Target, the WbuC-family cupin fold metalloprotein from Bacteroidales: MMKLITEELLDSVTRQAKESPRLRMNYNFHTTMDAPIHRLLNALEPGTYLPPHRHTDKEETYLVLRGSLLVFFYDEEGNAIEKAHLNPVEGKYGLEIPPYTWHSIIALESGTAIFEIKKGPYQPLSPQDLASWAPVASDKEGVEAFMKRMLEL

Starting nanobody: QVQLVESGGGSVQAGGSLRLSCAASGNLKSFAVMGWFRQGPGKEREGVASIYVDGGKTYYTDSVKGRFTISQDNAKNTIYLQMNSLKPEDTAMYFCAGVDGSFTTGLDADDYDYWGRGTQVTVSS

Predicted starting complex, target first:
């Protein structure tokens, strides 16, 4: 049976994201985290904070299905060195994130949804693969300041 | 949607033991990380212990190291928290949580998407 990716599916995942404390939610096509290929929908709302991080052993591909997404690449000191504004209405559909690349994403519109593809199995991030120059998610004031600064760039 | 249901809470004298269980309605392997959190009176929710479902690597907050053990039983889709040498300061509502990815050791509540409703643990002096 084919599984369609439709507005109705995206709306369902977006509804779950809005109810989540993190303001985001996955819909995974892989049934377990040890699958060799991960394919998932990721619904993100404005205000979600995903700490800047890197993956040492894999690329990630994002395709923005709806809404608007900022993606930043950083150097080792936390300076933004590349920025992409992805919006499928404007013909900017997605990007590839190389291994060992510090990155973060920011949803600009309610209902933003992306399709992600990455190598599995899931491997936990080591502490060295979370950006030390960025606030931890529990630091609410630090997160607010960081997000405001990035949105102004 | 996967649901998480805690059990095993109750009242115990200081120095005693309790074992908490968290049953998942689906396959534990759908999670990357699961953990136990607690919230004491007037406090924010804090991480207690976490386990990476694949490989079984575990992490503990300093105040429980050597006293608490997190474990999993994949056949029963359940994680456990064995709590020994309990102290009055361990009194809290204990929550089970899960996520299909994590950025750190899994002790940050803001990394989790799925939460149980909690089970109360009360340790009397």
């Amino acid at each position: 049976m084919m599984k369609l990716i439709t507005e109705e599916l995206l709306d369902s995942v977006t509804r779950q994201a809005k109810e989540s404390p993190r303001l985001r939610m996955n819909y995974n096509f892989h049934t377990t985290m040890d699958a060799p290929i991960h394919r998932l929908l990721n619904a993100l709302e404005p205000g979600t904070y995903l700490p800047p991080h890197r993956h040492t052993d894999k690329e990630e591909t994002y395709l923005v299905l709806r809404g608007s997404l900022l993606v930043f690449f950083y150097d080792e000191e936390g300076n933004a060195i590349e920025k992409a504004h992805l919006n499928p209405v404007e013909g900017k559909y997605g990007l590839e994130i190389p291994p060992y690349t510090w990155h973060s994403i920011i949803a600009l519109e309610s209902g933003t949804a992306i399709f992600e593809i990455k190598k599995g199995p899931y491997q936990p991030l080591s502490p060295q693969d979370l950006a030390s120059w960025a606030p931890v998610a529990s630091d609410k004031e630090g997160v607010e300041a960081f997000m405001k600064r990035m949105l102004e760039l | 949607q996967v649901q998480l249901v805690e059990s095993g809470g109750g009242s115990v004298q200081a120095g005693g033991s309790l074992r908490l269980s968290c049953a998942a309605s689906g396959n534990l392997k759908s999670f990357a990380v699961m953990g136990w959190f607690r919230q004491g009176p007037g406090k924010e929710r804090e991480g207690v212990a976490s386990i990476y479902v694949d490989g079984g690597k575990t992490y503990y907050t300093d105040s429980v190291k050597g006293r608490f053990t997190i474990s999993q039983d994949n056949a029963k889709n359940t994680i456990y928290l064995q709590m020994n040498s309990l102290k009055p300061e361990d009194t809290a509502m204990y929550f089970c949580a899960g996520v299909d990815g994590s950025f750190t050791t899994g002790l940050d509540a803001d990394d989790y998407d799925y939460w149980g409703r909690g089970t109360q643990v009360t340790v009397s002096s």

The site spans target strand residues R24, M25, N26 and N28 and loops carrying target R22, T32, M33, Y122 and P124. The nanobody meets it mainly through CDR3, with help from CDR1 and CDR2. Numbering runs sequentially along each chain, not by an antibody scheme, and residues belong to the binder unless marked as the target's. All complexes here are models, and all outcomes are predictions drawn from them, not measurements.

## Design 1: F31N/Y112F

F31 in CDR1 grazes target M33, and Y112 in CDR3 grazes target R22. The predicted effect of mutating both is strongly negative. The binder can no longer be placed reliably. One or both residues may support the loops' shape.

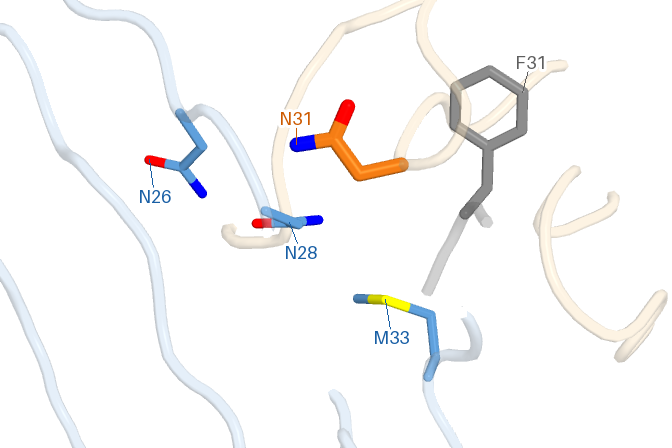
F31N, with the old side chain in gray, the new in orange, and target N26, N28 and M33 in blue. These views use one predicted model apiece and draw its polar contacts as dashes; some don't hold up in repeat predictions, and the text doesn't count them.

## Design 2: S102D

S102 in CDR3 makes a backbone hydrogen bond with target Y122. Aspartate is predicted to boost binding and is carried forward. D102 hydrogen bonds to target Y122 and adds a backbone bond with target R22, while F103 trades target P51 and L125 for target Y122 and P124. A short acid probably suits this arginine-bearing surface.

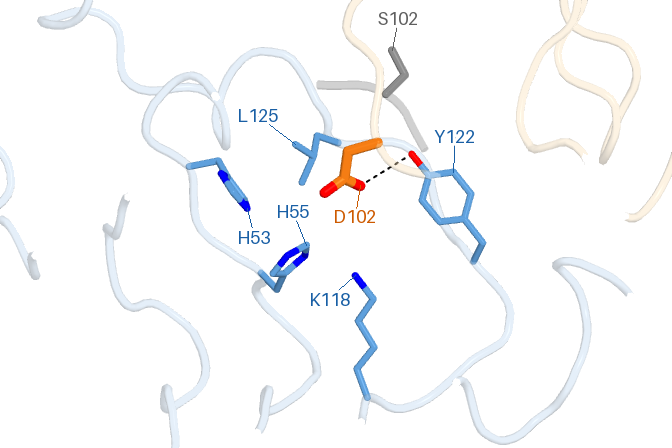
S102D with target H53, H55, K118 and Y122.

## Design 3: S30T

S30 in CDR1 lies at the fringe of target T31, T32 and M33. The predicted effect is neutral, so serine stays. Threonine makes the same faint contacts, its extra methyl apparently finding nothing to fill.

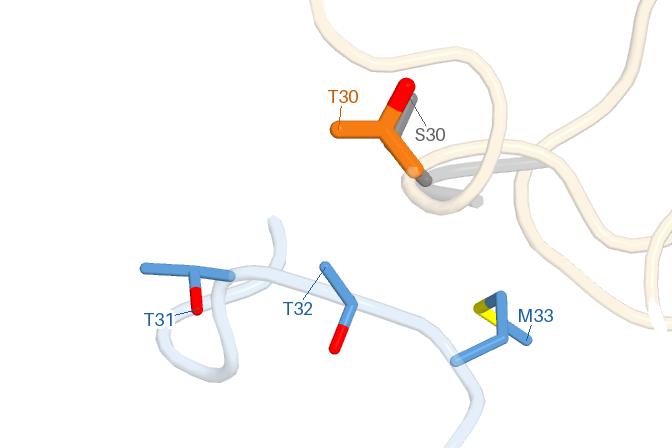
S30T beside target T31, T32 and M33.

## Design 4: D102Y

D102 hydrogen bonds with target R22 and Y122. Tyrosine is predicted to diminish binding relative to the best design so far. It keeps only the backbone bond with target R22, so the lost hydrogen bond or charge may be responsible.

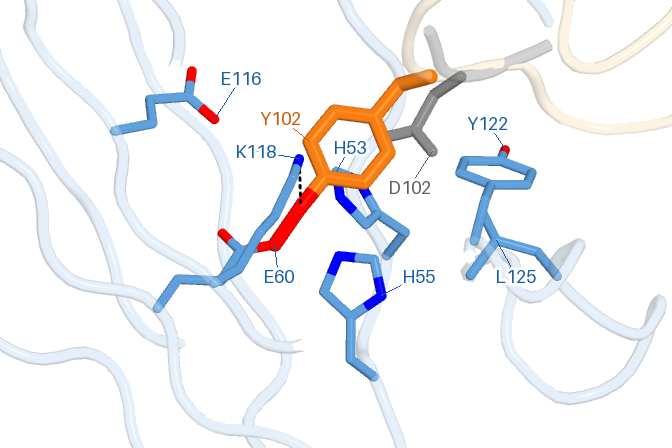
D102Y among target H53, H55, E60, K118 and Y122.

## Design 5: Y52V/D113N

Y52 in CDR2 rests on target P124. D113 in CDR3 hydrogen bonds to target S20, pairs with target R22 and lies against target M25. The predicted effect is strongly positive, and both mutations are kept.

V52 hardly reaches target P124, and N113 retains only target M25. Elsewhere, K29 gains a salt bridge to target D34, D102 gains one to target R22, and D100 hydrogen bonds to target N26. The benefit may come from the loops settling differently, though neither mutation can be credited alone.

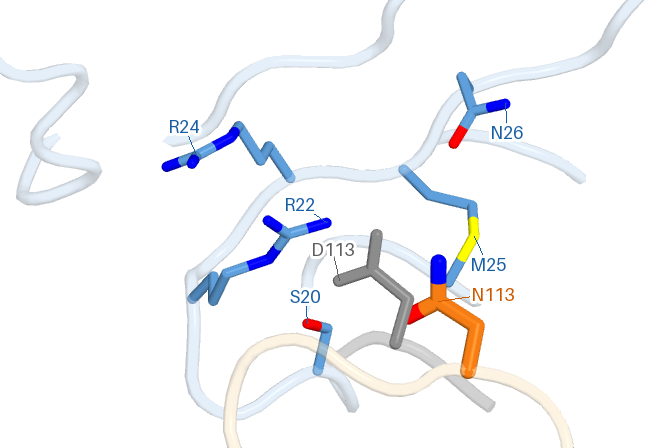
D113N with target S20, R22, M25 and N26.

## Design 6: D102P/D110L

D102 now has salt bridges to target R22 and R24 as well as its backbone bond, and D110 in CDR3 sits against target P21. The pair is predicted to diminish binding sharply. P102 makes only faint contacts, and although L110 gains a backbone bond with target R22, K29 and D111 lose their salt bridges. Proline lacks both a charge and a backbone NH, which plausibly contributes.

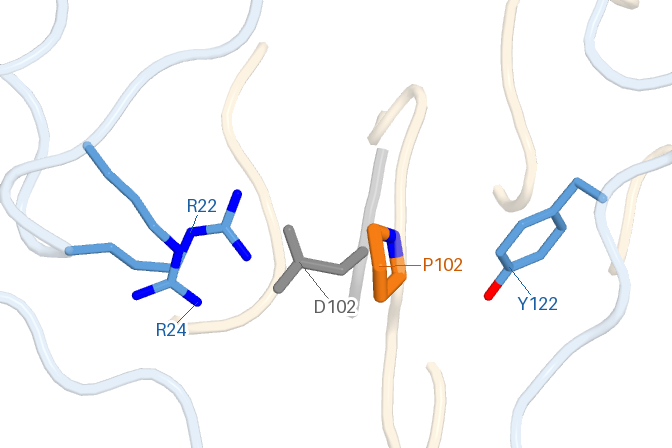
D102P near target R22, R24 and Y122.

## Design 7: G101R/D102E

G101 in CDR3 skims target N26, M33 and Y122, while D102 engages target R22 and R24. Here the predicted effect is negative. R101 leans on target N26, which loses its backbone bond with D100. E102 pairs with target K118 instead of the arginines and nears the like charge of target E60, suggesting that the longer acid overshoots, although R101 may share the blame.

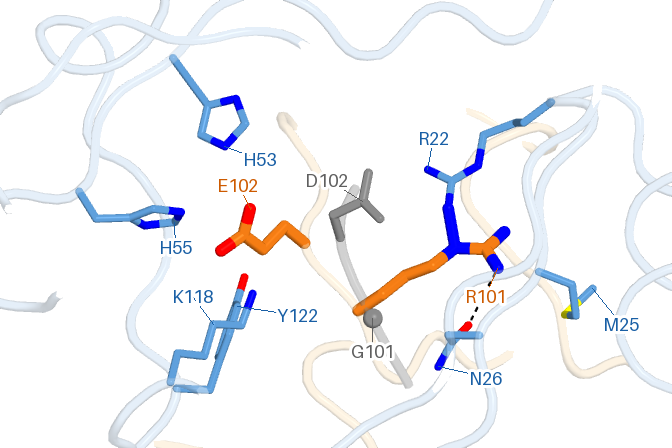
G101R/D102E with target R22, N26, K118 and Y122.

## Design 8: D110Y

D110 contacts target P21. Tyrosine has a large negative predicted effect. That contact survives, but D102 loses its bonds to target R22, and K29 its salt bridge to target D34. Added bulk or lost charge may unsettle the wider interface.

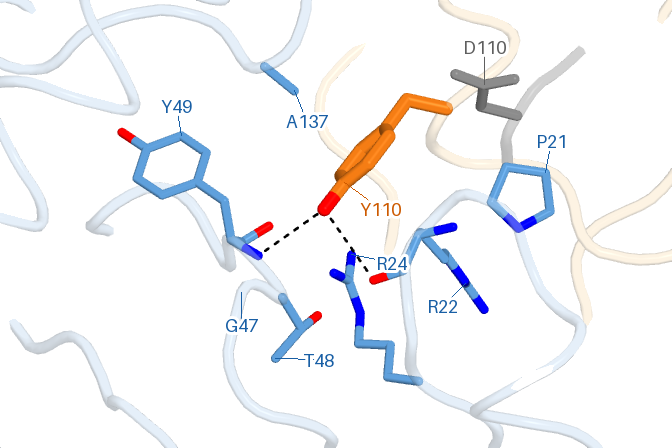
D110Y with target P21, R22, R24 and Y49.

## Design 9: N27D/D111L

N27 in CDR1 brushes target T32, while D111 in CDR3 lies along target R22 and forms a salt bridge with it. These mutations are predicted to diminish binding greatly. D27 stays peripheral, L111 nearly loses target R22, and the binder shifts, bringing D102 near target E60 and K118. Removing the D111 charge is the likelier cause, though it is not tested alone.

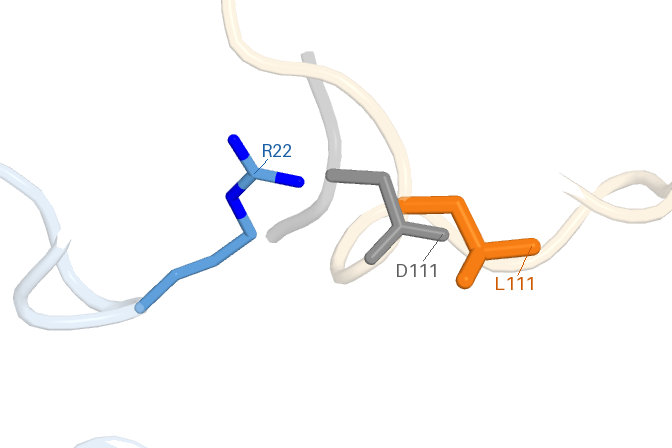
D111L beside target R22.

## Design 10: K29N

K29 in CDR1 touches target T32, bonds backbone to backbone with target M33 and pairs with target D34. The predicted effect of asparagine is strongly negative. It preserves the first two contacts but not the salt bridge, suggesting that lysine's reach and positive charge matter.

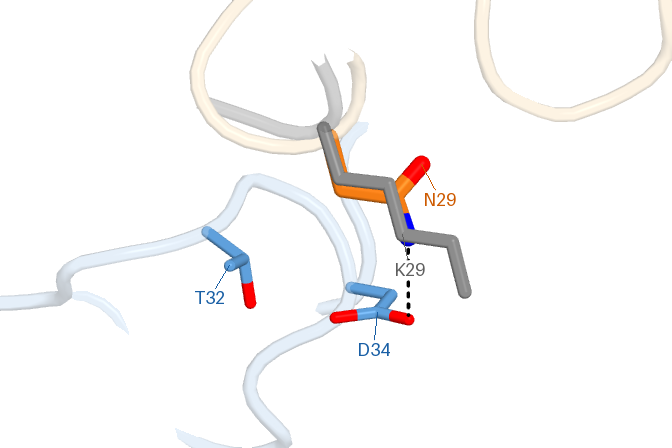
K29N with target T32 and D34.

## Design 11: S30L

S30 only skirts target T31, T32 and M33. Leucine leaves predicted binding essentially unchanged and is not kept. It remains just as peripheral. D102 loses both salt bridges in this model without evident cost, a caution against reading too much into any one contact.

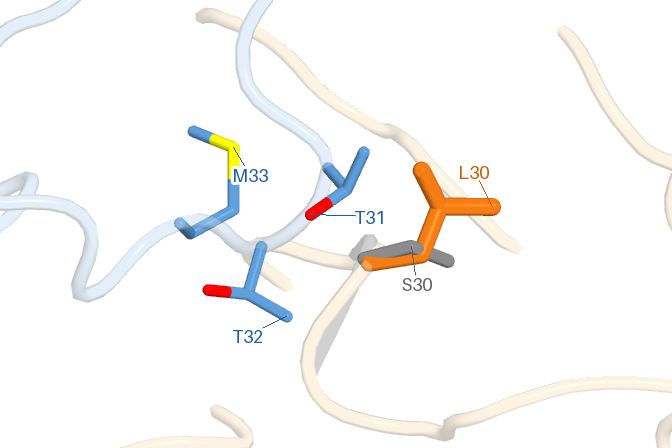
S30L beside target T31, T32 and M33.

## Design 12: D110L/D111Q

D110 rests on target P21, and D111 pairs with target R22. Replacing both is predicted to diminish binding substantially. L110 still meets target P21, but Q111 scarcely reaches target R22. D102 loses its bonds to that arginine, and K29 its salt bridge. Less negative charge on CDR3 probably loosens its hold.

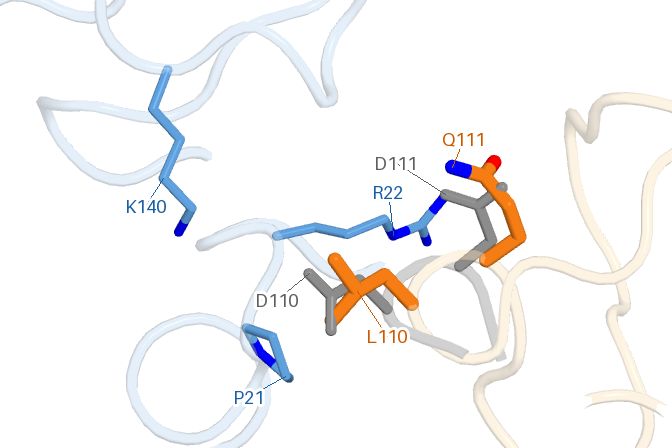
D110L/D111Q with target P21, R22 and K140.

## Design 13: F103W

F103 in CDR3 lies against target Y122 and P124. Tryptophan makes no appreciable predicted difference, so phenylalanine stays. W103 still covers target P124 and hydrogen bonds to target Y122, so either aromatic seems to serve.

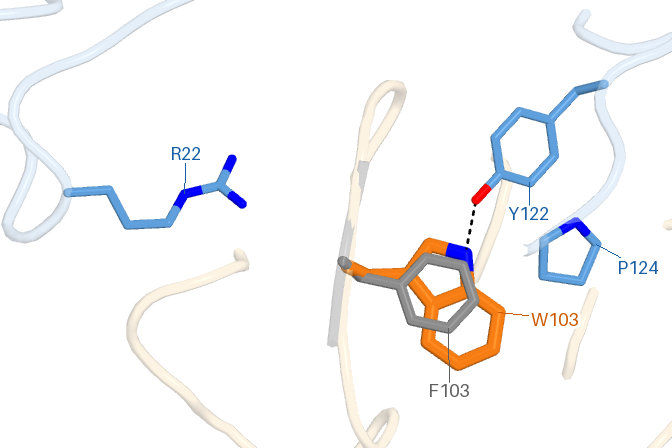
F103W with target R22, Y122 and P124.

## Design 14: V52I/D102L

V52 is just within reach of target P124, and D102 pairs with target R22 and R24. The predicted effect is strongly negative. I52 now presses on target P124, and L102 meets target L50 and L125 while keeping its backbone bond. The new hydrophobic contacts apparently cannot replace the aspartate, although I52 may also play a part.

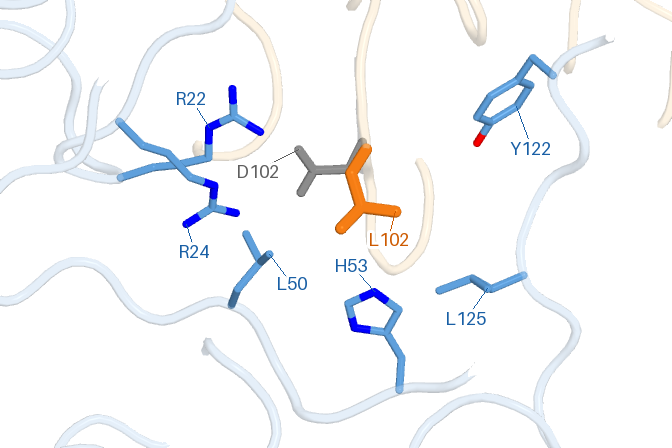
D102L among target R22, R24, L50 and L125.

## Design 15: D110M

D110 abuts target P21. Methionine is predicted to diminish binding. It keeps that contact and adds a backbone bond with target R22, but D111 no longer lies against that arginine. As with tyrosine, a larger, uncharged residue may disturb its neighbors.

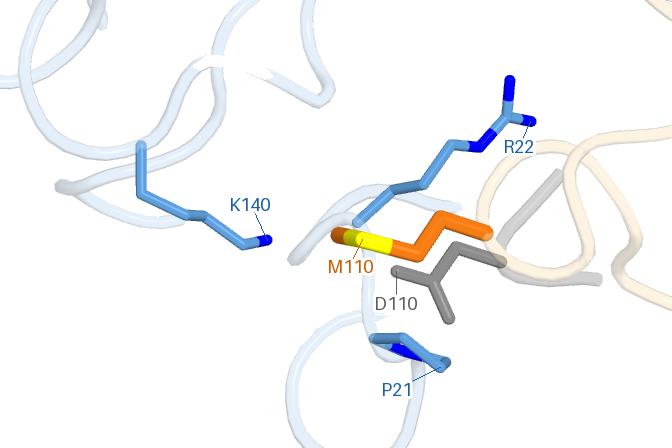
D110M with target P21, R22 and K140.

## The resulting nanobody

The best overall is design 5, whose Y52V/S102D/D113N mutations are together predicted to boost binding greatly over the start, with a confidently modeled interface.

Final sequence: QVQLVESGGGSVQAGGSLRLSCAASGNLKSFAVMGWFRQGPGKEREGVASIVVDGGKTYYTDSVKGRFTISQDNAKNTIYLQMNSLKPEDTAMYFCAGVDGDFTTGLDADDYNYWGRGTQVTVSS

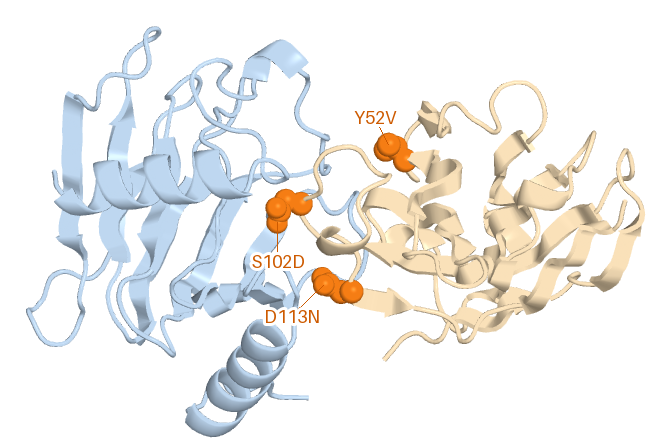
The final complex, with the target in pale blue, the binder in pale orange and the Y52V/S102D/D113N side chains as orange spheres.

## What this target wants

The predictions favor complementary charges in two places: a lysine at 29 reaching target D34, and CDR3 aspartates facing the arginines, D102 at target R22 and R24 and D111 at target R22. D100 supplies hydrogen bonds to target N26 and N28, while an aromatic at 103 covers target Y122 and P124. Aspartate is also preferred at 110, beside target P21, despite forming no salt bridge in the final model. V52 and N113 are favored as a pair, so an acid is not needed everywhere near target R22. Position 30 tolerates threonine or leucine without gain.

The predictions argue against removing the charge at 29, putting large uncharged residues at 102 or 110, and combining F31N with Y112F. Glutamate or proline at 102 and neutral residues at 111 also look unfavorable, though that evidence comes only from double mutations.